Researcher: The target is NADPH-dependent 7-cyano-7-deazaguanine reductase from Acinetobacter: MNEEEQVLKFIDPNNIVVTLKTTNNFETAELTDQRGIVYYLKRVKTKNGIRLENGNTSIHFNSGSGILKIGQGRPIKVIEVKS

The starting binder is a nanobody, numbered sequentially rather than by an antibody scheme: EVQLVESGGGVVQPGGSLRLSCAASGFTFSDYTMSWVRQAPGKGPEWVSAIFVIFDDPYYADSVKGRFTISRDNSKNTLYLQMNSLRPEDTALYYCAKDTDSYDYIPIDISSQGTLVTVSS

In silico complex, binder last:
């Protein structure tokens, strides 16, 4: 059994920080917003990158960049921050 | 010079459909996130939908999700908005915009004429 925790951080130019945590290679993930609210996302099929969503919350990323939408907010461009 | 020309508006009954087009010129269309914004009489601009360059991802305001579909054809430099199940509250002047990726940005200087959609019985 080789399930390893992966944690990614994403930021936009306005310093909005979210954390994406998975233990199954992004088949599911927990997205934590800057208020500490946790969204439980599931992977959906896409032509490119990795997209996870649940209701009106989604993240779609590839190669250190992506698009984040939290709830009723507008979608925004985000960049992965290396720690 | 950047030009965006909207078309496809008209008068329809509630429950009807319209397809809006936006012909773009004067810039490399495929390099930019494109969006639809609408302005109802007496109200400020409201973001409706966007399609991002990365992944070609469509996004929608909650008020239109499931009813409207944004798409783009880079070979024709044209942005589309398919509007189904139209409601009276969708009545507005619709504009396309060459967008920036700012979270809080809503264009306040709309440089095109727009196309009018009226939903009434």

Where do they meet?

Modeller: The site spans strands and loops, with hydrophobic target residues I67, P75 and I76 among basic R51, K69, R74 and K77. Binder F52, I54 and Y59 gather around target I67, while binder D57 forms a salt bridge with target R51. All the structures, and every gain, loss or lack of change, are computational estimates rather than measurements.

Researcher: What do the binder substitutions F52Y and I106E do?

Modeller: This mutant is predicted to bind more weakly, so the starting design remains the current lead. Y52 keeps its packing and adds a hydrogen bond to the target's P75 backbone, but E106 loses a faint contact with target R74, and binder D57 leaves target I67. The added hydroxyl may disturb neighbouring packing.

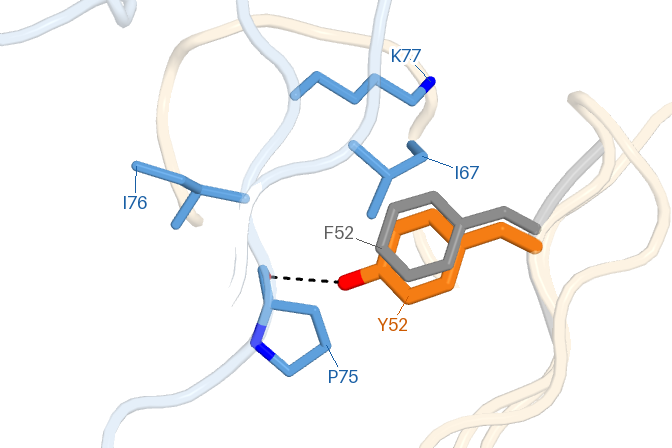
F52Y beside target I67, P75, I76 and K77, with the old side chain gray, the new one orange and target residues blue. These views use one predicted model apiece and draw its polar contacts as dashes; the description keeps to bonds found in a majority of the models.

Researcher: And I54L with Y103T?

Modeller: The pair is expected to enhance affinity, and both are kept. Leucine, which branches farther from the backbone than isoleucine, reaches target S65 and G66 as well as I67. That may outweigh position 103 losing its backbone hydrogen bond to target R74 and its packing against I76.

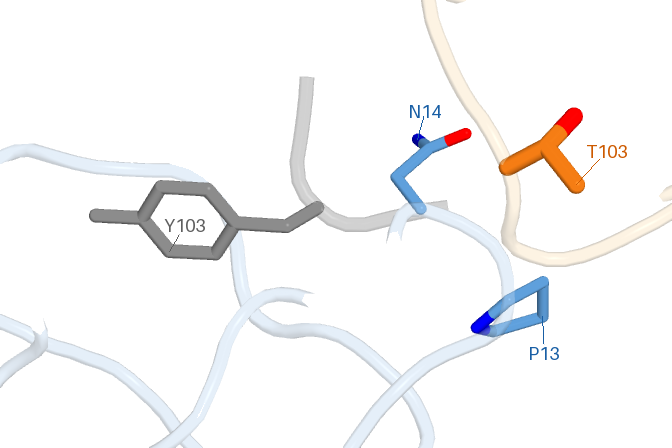
Y103T near target P13 and N14, with the old binder overlaid on the new pose.

Researcher: What about D57N and Y59R?

Modeller: They are expected to reduce affinity sharply, and the mutant cannot be placed reliably. In the current lead, both positions interact with target R51 and cover I67. Removing a negative charge and adding a positive one probably suits this basic neighbourhood poorly.

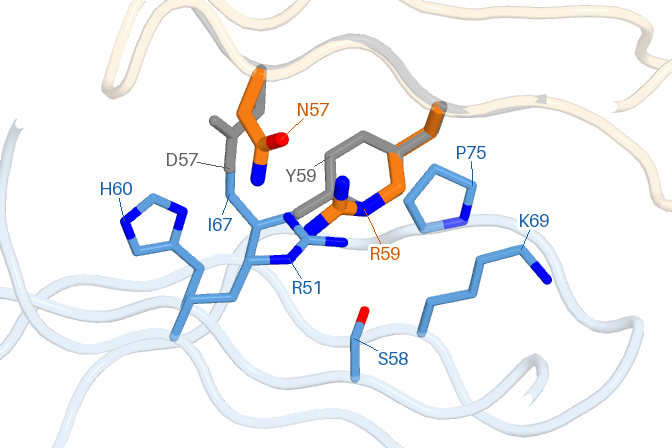
D57N and Y59R overlaid on the earlier pose, near target R51, H60, I67 and K69.

Researcher: How do T33W, T103E, Y105W and I106W fare?

Modeller: The mutant is predicted to bind far more weakly, with an uncertain pose. The replaced residues only graze target K77, N14 and R74, and there may be too little room for three tryptophans.

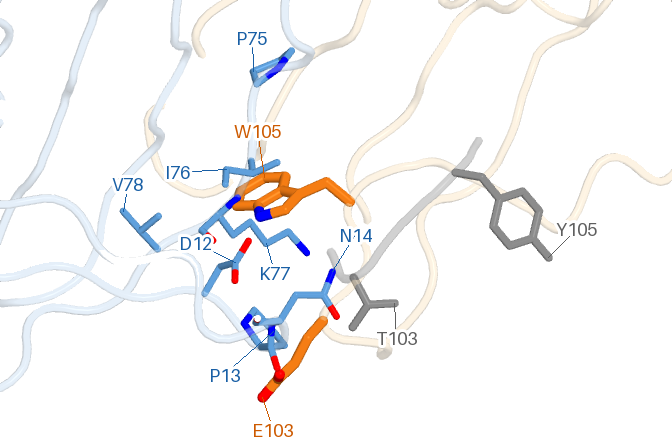
Y105W and T103E overlaid on the earlier pose, near target N14, I76 and K77.

Researcher: And D104F with I106V?

Modeller: Predicted affinity is about the same, so the current lead stays. F104 gains a backbone hydrogen bond to target R74, while V106 makes no lasting contact and binder D99 loses its salt bridge to target K77. These changes may cancel.

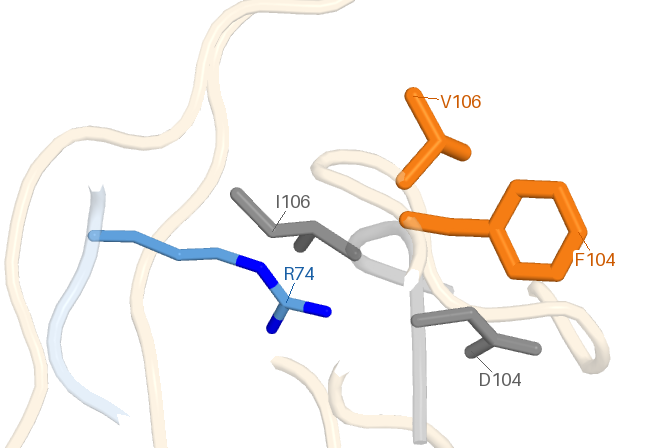
D104F and I106V beside target R74.

Researcher: What happens with T33V and D101G?

Modeller: This mutant is predicted to bind more tightly and becomes the current lead. Where D101 has no stable contact, G101 hydrogen-bonds backbone to backbone with target K77, perhaps through glycine's flexibility. V33 still only brushes that lysine. Binder F52 gains target I76, although binder Y59 and D99 lose polar contacts. Neither substitution is isolated.

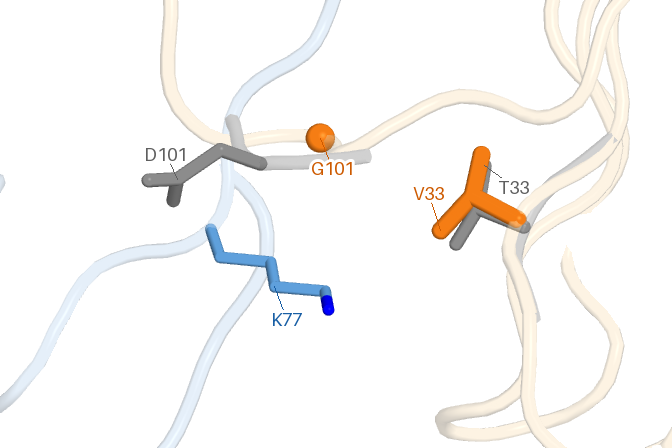
D101G and T33V near target K77, with the old binder overlaid on the new pose.

Researcher: What about D31N, D104Y, Y105E and I106V?

Modeller: Together they are expected to enhance affinity, and all four carry forward. Y104 replaces glancing contacts with packing against target I76 and a hydrogen bond to target D12. E105 gains a backbone hydrogen bond to target R74 as binder T103 loses one, while positions 31 and 106 stay peripheral. Tyrosine's combination of ring and hydroxyl plausibly helps, but the credit belongs to the set.

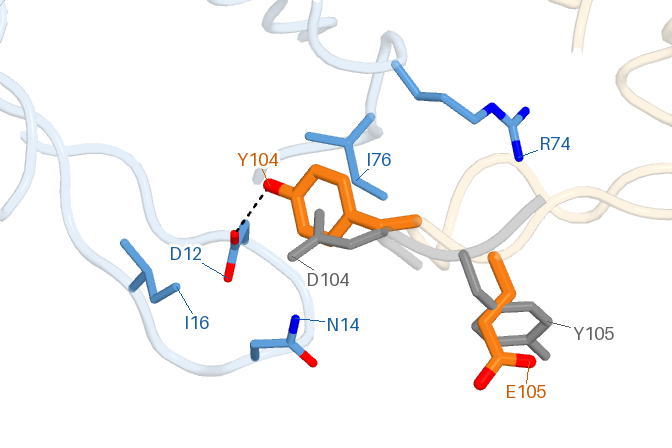
D104Y and Y105E with target D12, R74 and I76.

Researcher: And F55L with D57F?

Modeller: That mutant is predicted to bind more weakly. The smaller L55 keeps target N48, H60 and F61 but loses N62. F57 rests against target R51 and H60, yet cannot supply aspartate's salt bridge or hydrogen bond, suggesting that packing alone is a poor replacement.

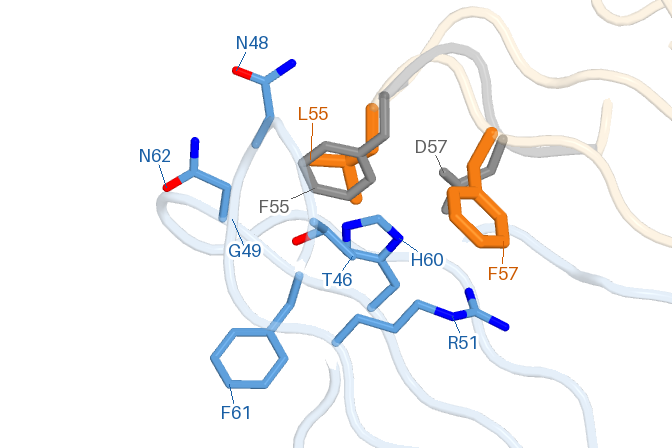
F55L and D57F with target N48, R51, H60, F61 and N62.

Researcher: What do S35G and F52V do?

Modeller: They are expected to reduce affinity greatly, leaving no dependable pose. S35 only skims target R74, but F52 spans target I67, P75, I76 and K77. Valine is probably too short to cover that surface.

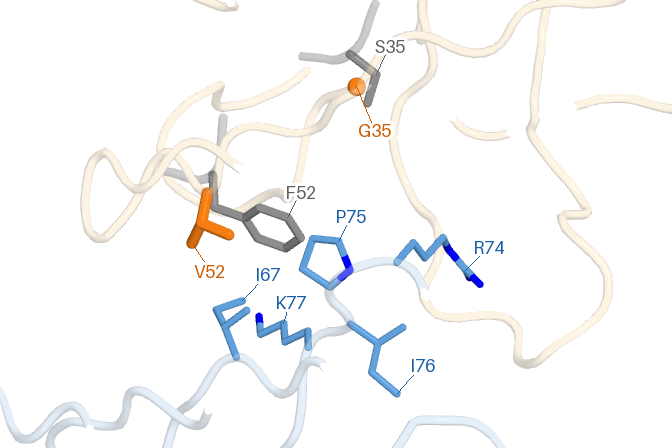
F52V and S35G with target I67, R74, P75, I76 and K77.

Researcher: How about V33D, L54K, S102D and V106I?

Modeller: The mutant is predicted to bind more weakly. D33 gains a salt bridge to target K77, and K54 hydrogen-bonds to target N62 and S65. However, position 54 gives up target G66 and I67, and position 102 loosens from target P13. The new polar contacts may not repay the lost packing and the cost of shedding water.

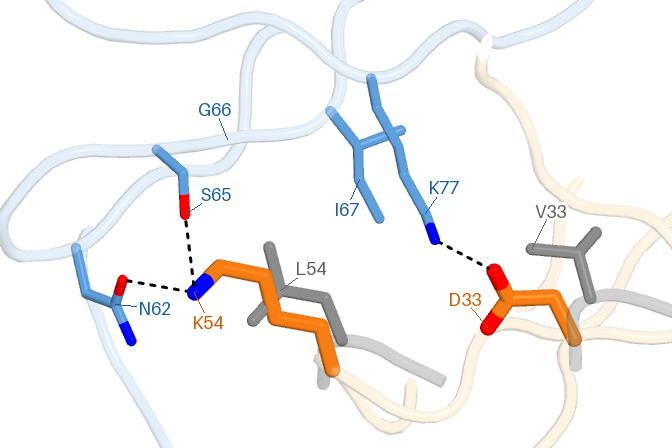
L54K and V33D with target N62, S65, I67 and K77.

Researcher: And Y104V with V106W?

Modeller: These are expected to reduce affinity. V104 loses both the hydrogen bond to target D12 and the packing against I76. W106, despite its bulk, still just grazes target R74 and apparently offers little compensation.

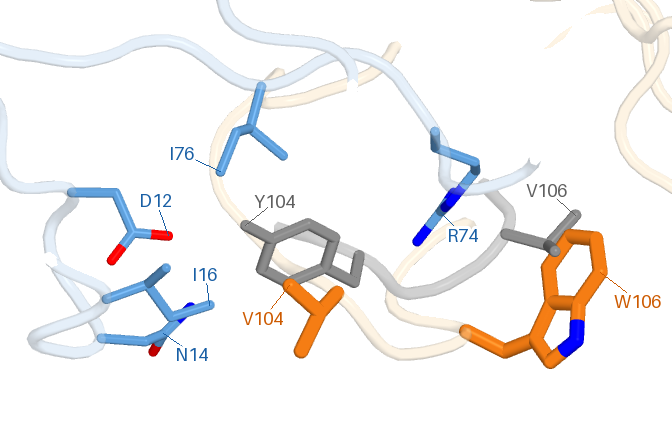
Y104V and V106W with target D12, N14, R74 and I76.

Researcher: What about F55L with Y104M?

Modeller: This pairing is predicted to bind much more weakly. L55 again loses target N62, while M104 keeps target I76 but loses the bond to D12. That suggests both aromatics matter, though the contacts do not fully explain so large a drop.

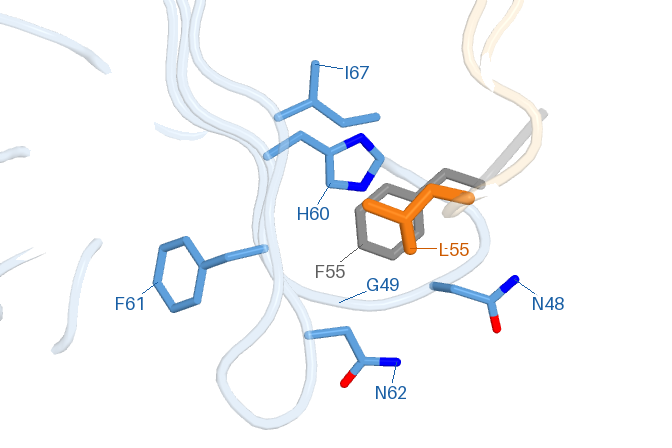
F55L with target N48, H60, F61 and N62.

Researcher: How do N31D, V33D, T100S and S102D fare?

Modeller: The set is expected to reduce affinity. S100 preserves the backbone hydrogen bond to target K77, and D33 pairs with that lysine. But D102 loosens from target P13, and binder D57 loses its polar bonds to target R51 and H60, probably a costly exchange.

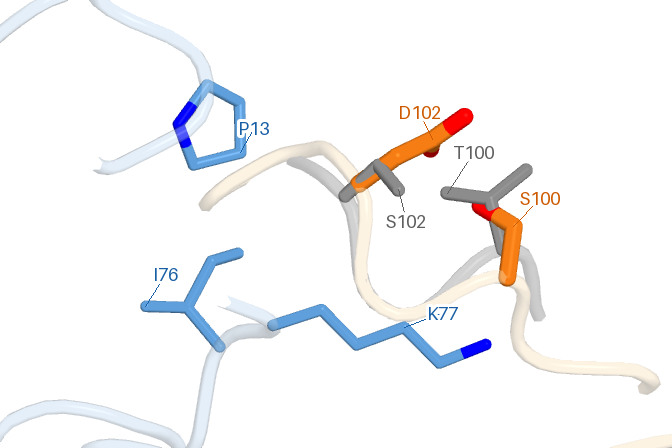
S102D and T100S with target P13, I76 and K77.

Researcher: And L54H, F55Y, T100D and T103Y?

Modeller: The mutant is predicted to bind far more weakly, and its placement is unreliable. More polar side chains at 54 and 55 might disrupt the current lead's packing along target H60 to I67, but the cause remains unresolved.

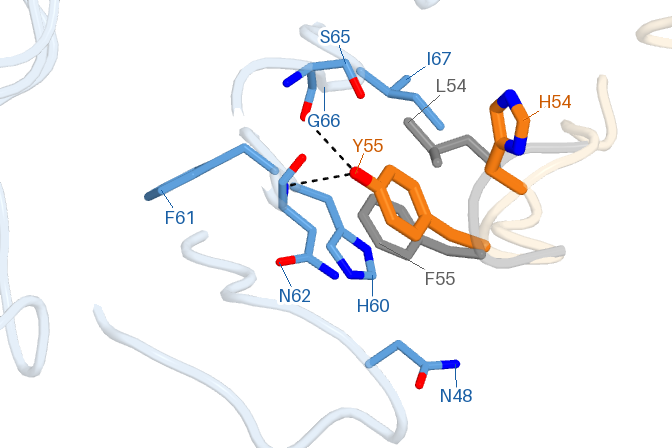
F55Y and L54H with target H60, N62, S65 and I67.

Researcher: What happens with V33S, L54K, S102D and Y104R?

Modeller: They are expected to reduce affinity substantially. D102 and R104 form salt bridges with target K77 and D12 respectively, but K54 abandons target I67, and binder F52 loses target I76 and K77. Added charge pairs again seem unable to replace packing.

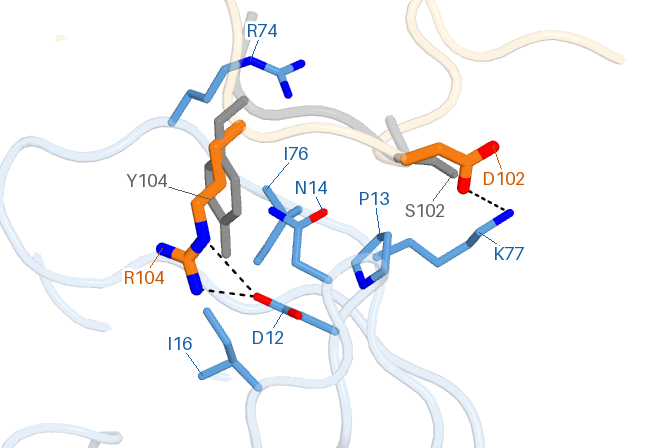
Y104R and S102D with target D12, P13, I76 and K77.

Researcher: What about F52V with L54I?

Modeller: This mutant is predicted to bind much more weakly, without a trustworthy pose. It removes the broadly packed F52 ring and restores the isoleucine that initially reaches only target I67. Both F52V mutants fare badly, which points to the missing ring, although neither isolates it.

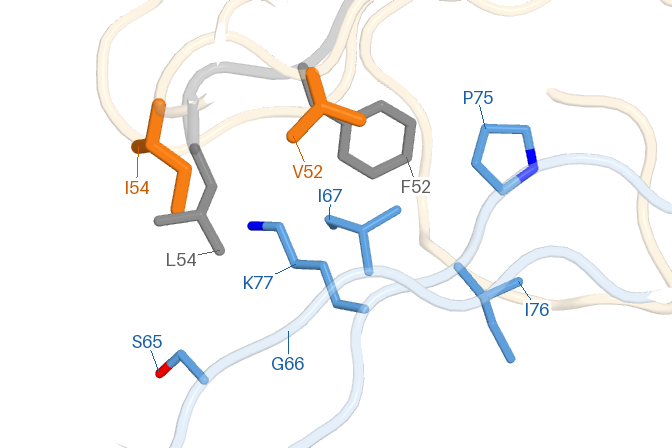
F52V and L54I with target S65, G66, I67 and P75.

Researcher: And S35E with S102V?

Modeller: The pair is expected to reduce affinity greatly. E35 turns a faint contact with target R74 into a salt bridge, and V102 keeps the packing against target P13, so the contacts do not explain this result.

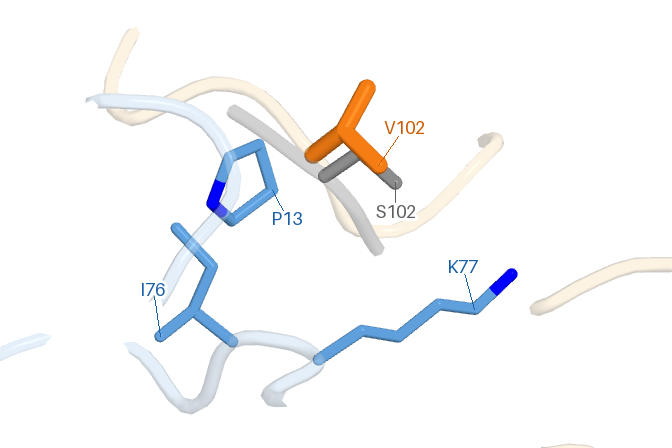
S102V with target P13, I76 and K77.

Researcher: Which design is best overall?

Modeller: The current lead, carrying D31N, T33V, I54L, D101G, Y103T, D104Y, Y105E and I106V. It is predicted to bind far more tightly than the start, with a confidently modelled interface. Its sequence is: EVQLVESGGGVVQPGGSLRLSCAASGFTFSNYVMSWVRQAPGKGPEWVSAIFVLFDDPYYADSVKGRFTISRDNSKNTLYLQMNSLRPEDTALYYCAKDTGSTYEVPIDISSQGTLVTVSS

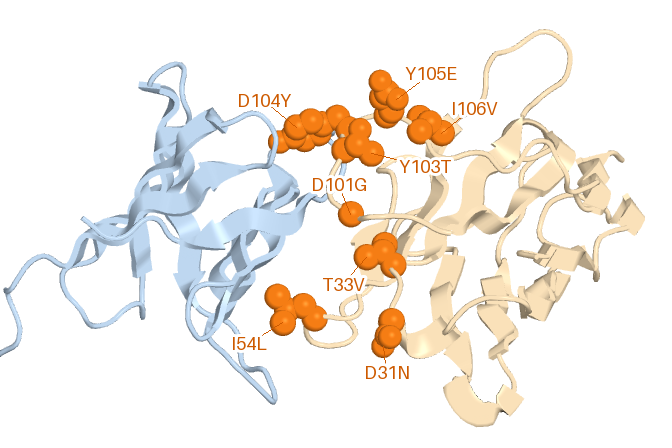
The final complex, with the target pale blue, the binder pale orange and side chains that differ from the start as orange spheres.

Researcher: What does this target want from a binder?

Modeller: The predictions favor hydrophobic coverage around target I67 and P75, supplied by binder W47, F52, L54 and Y59, with the binder's F55 ring against target H60 to N62. They favor aspartate at binder position 57 for target R51 and H60, and tyrosine at 104 for target D12 and I76. Binder positions 100, 101 and 105 add backbone hydrogen bonds to target K77 and R74, with glycine apparently suiting 101.

Because the substitutions come in groups, these individual preferences are inferences. The predictions argue against shrinking the aromatics at binder positions 52, 55 and 104, making 54 polar, removing the charge at 57, or trading established packing for extra salt bridges.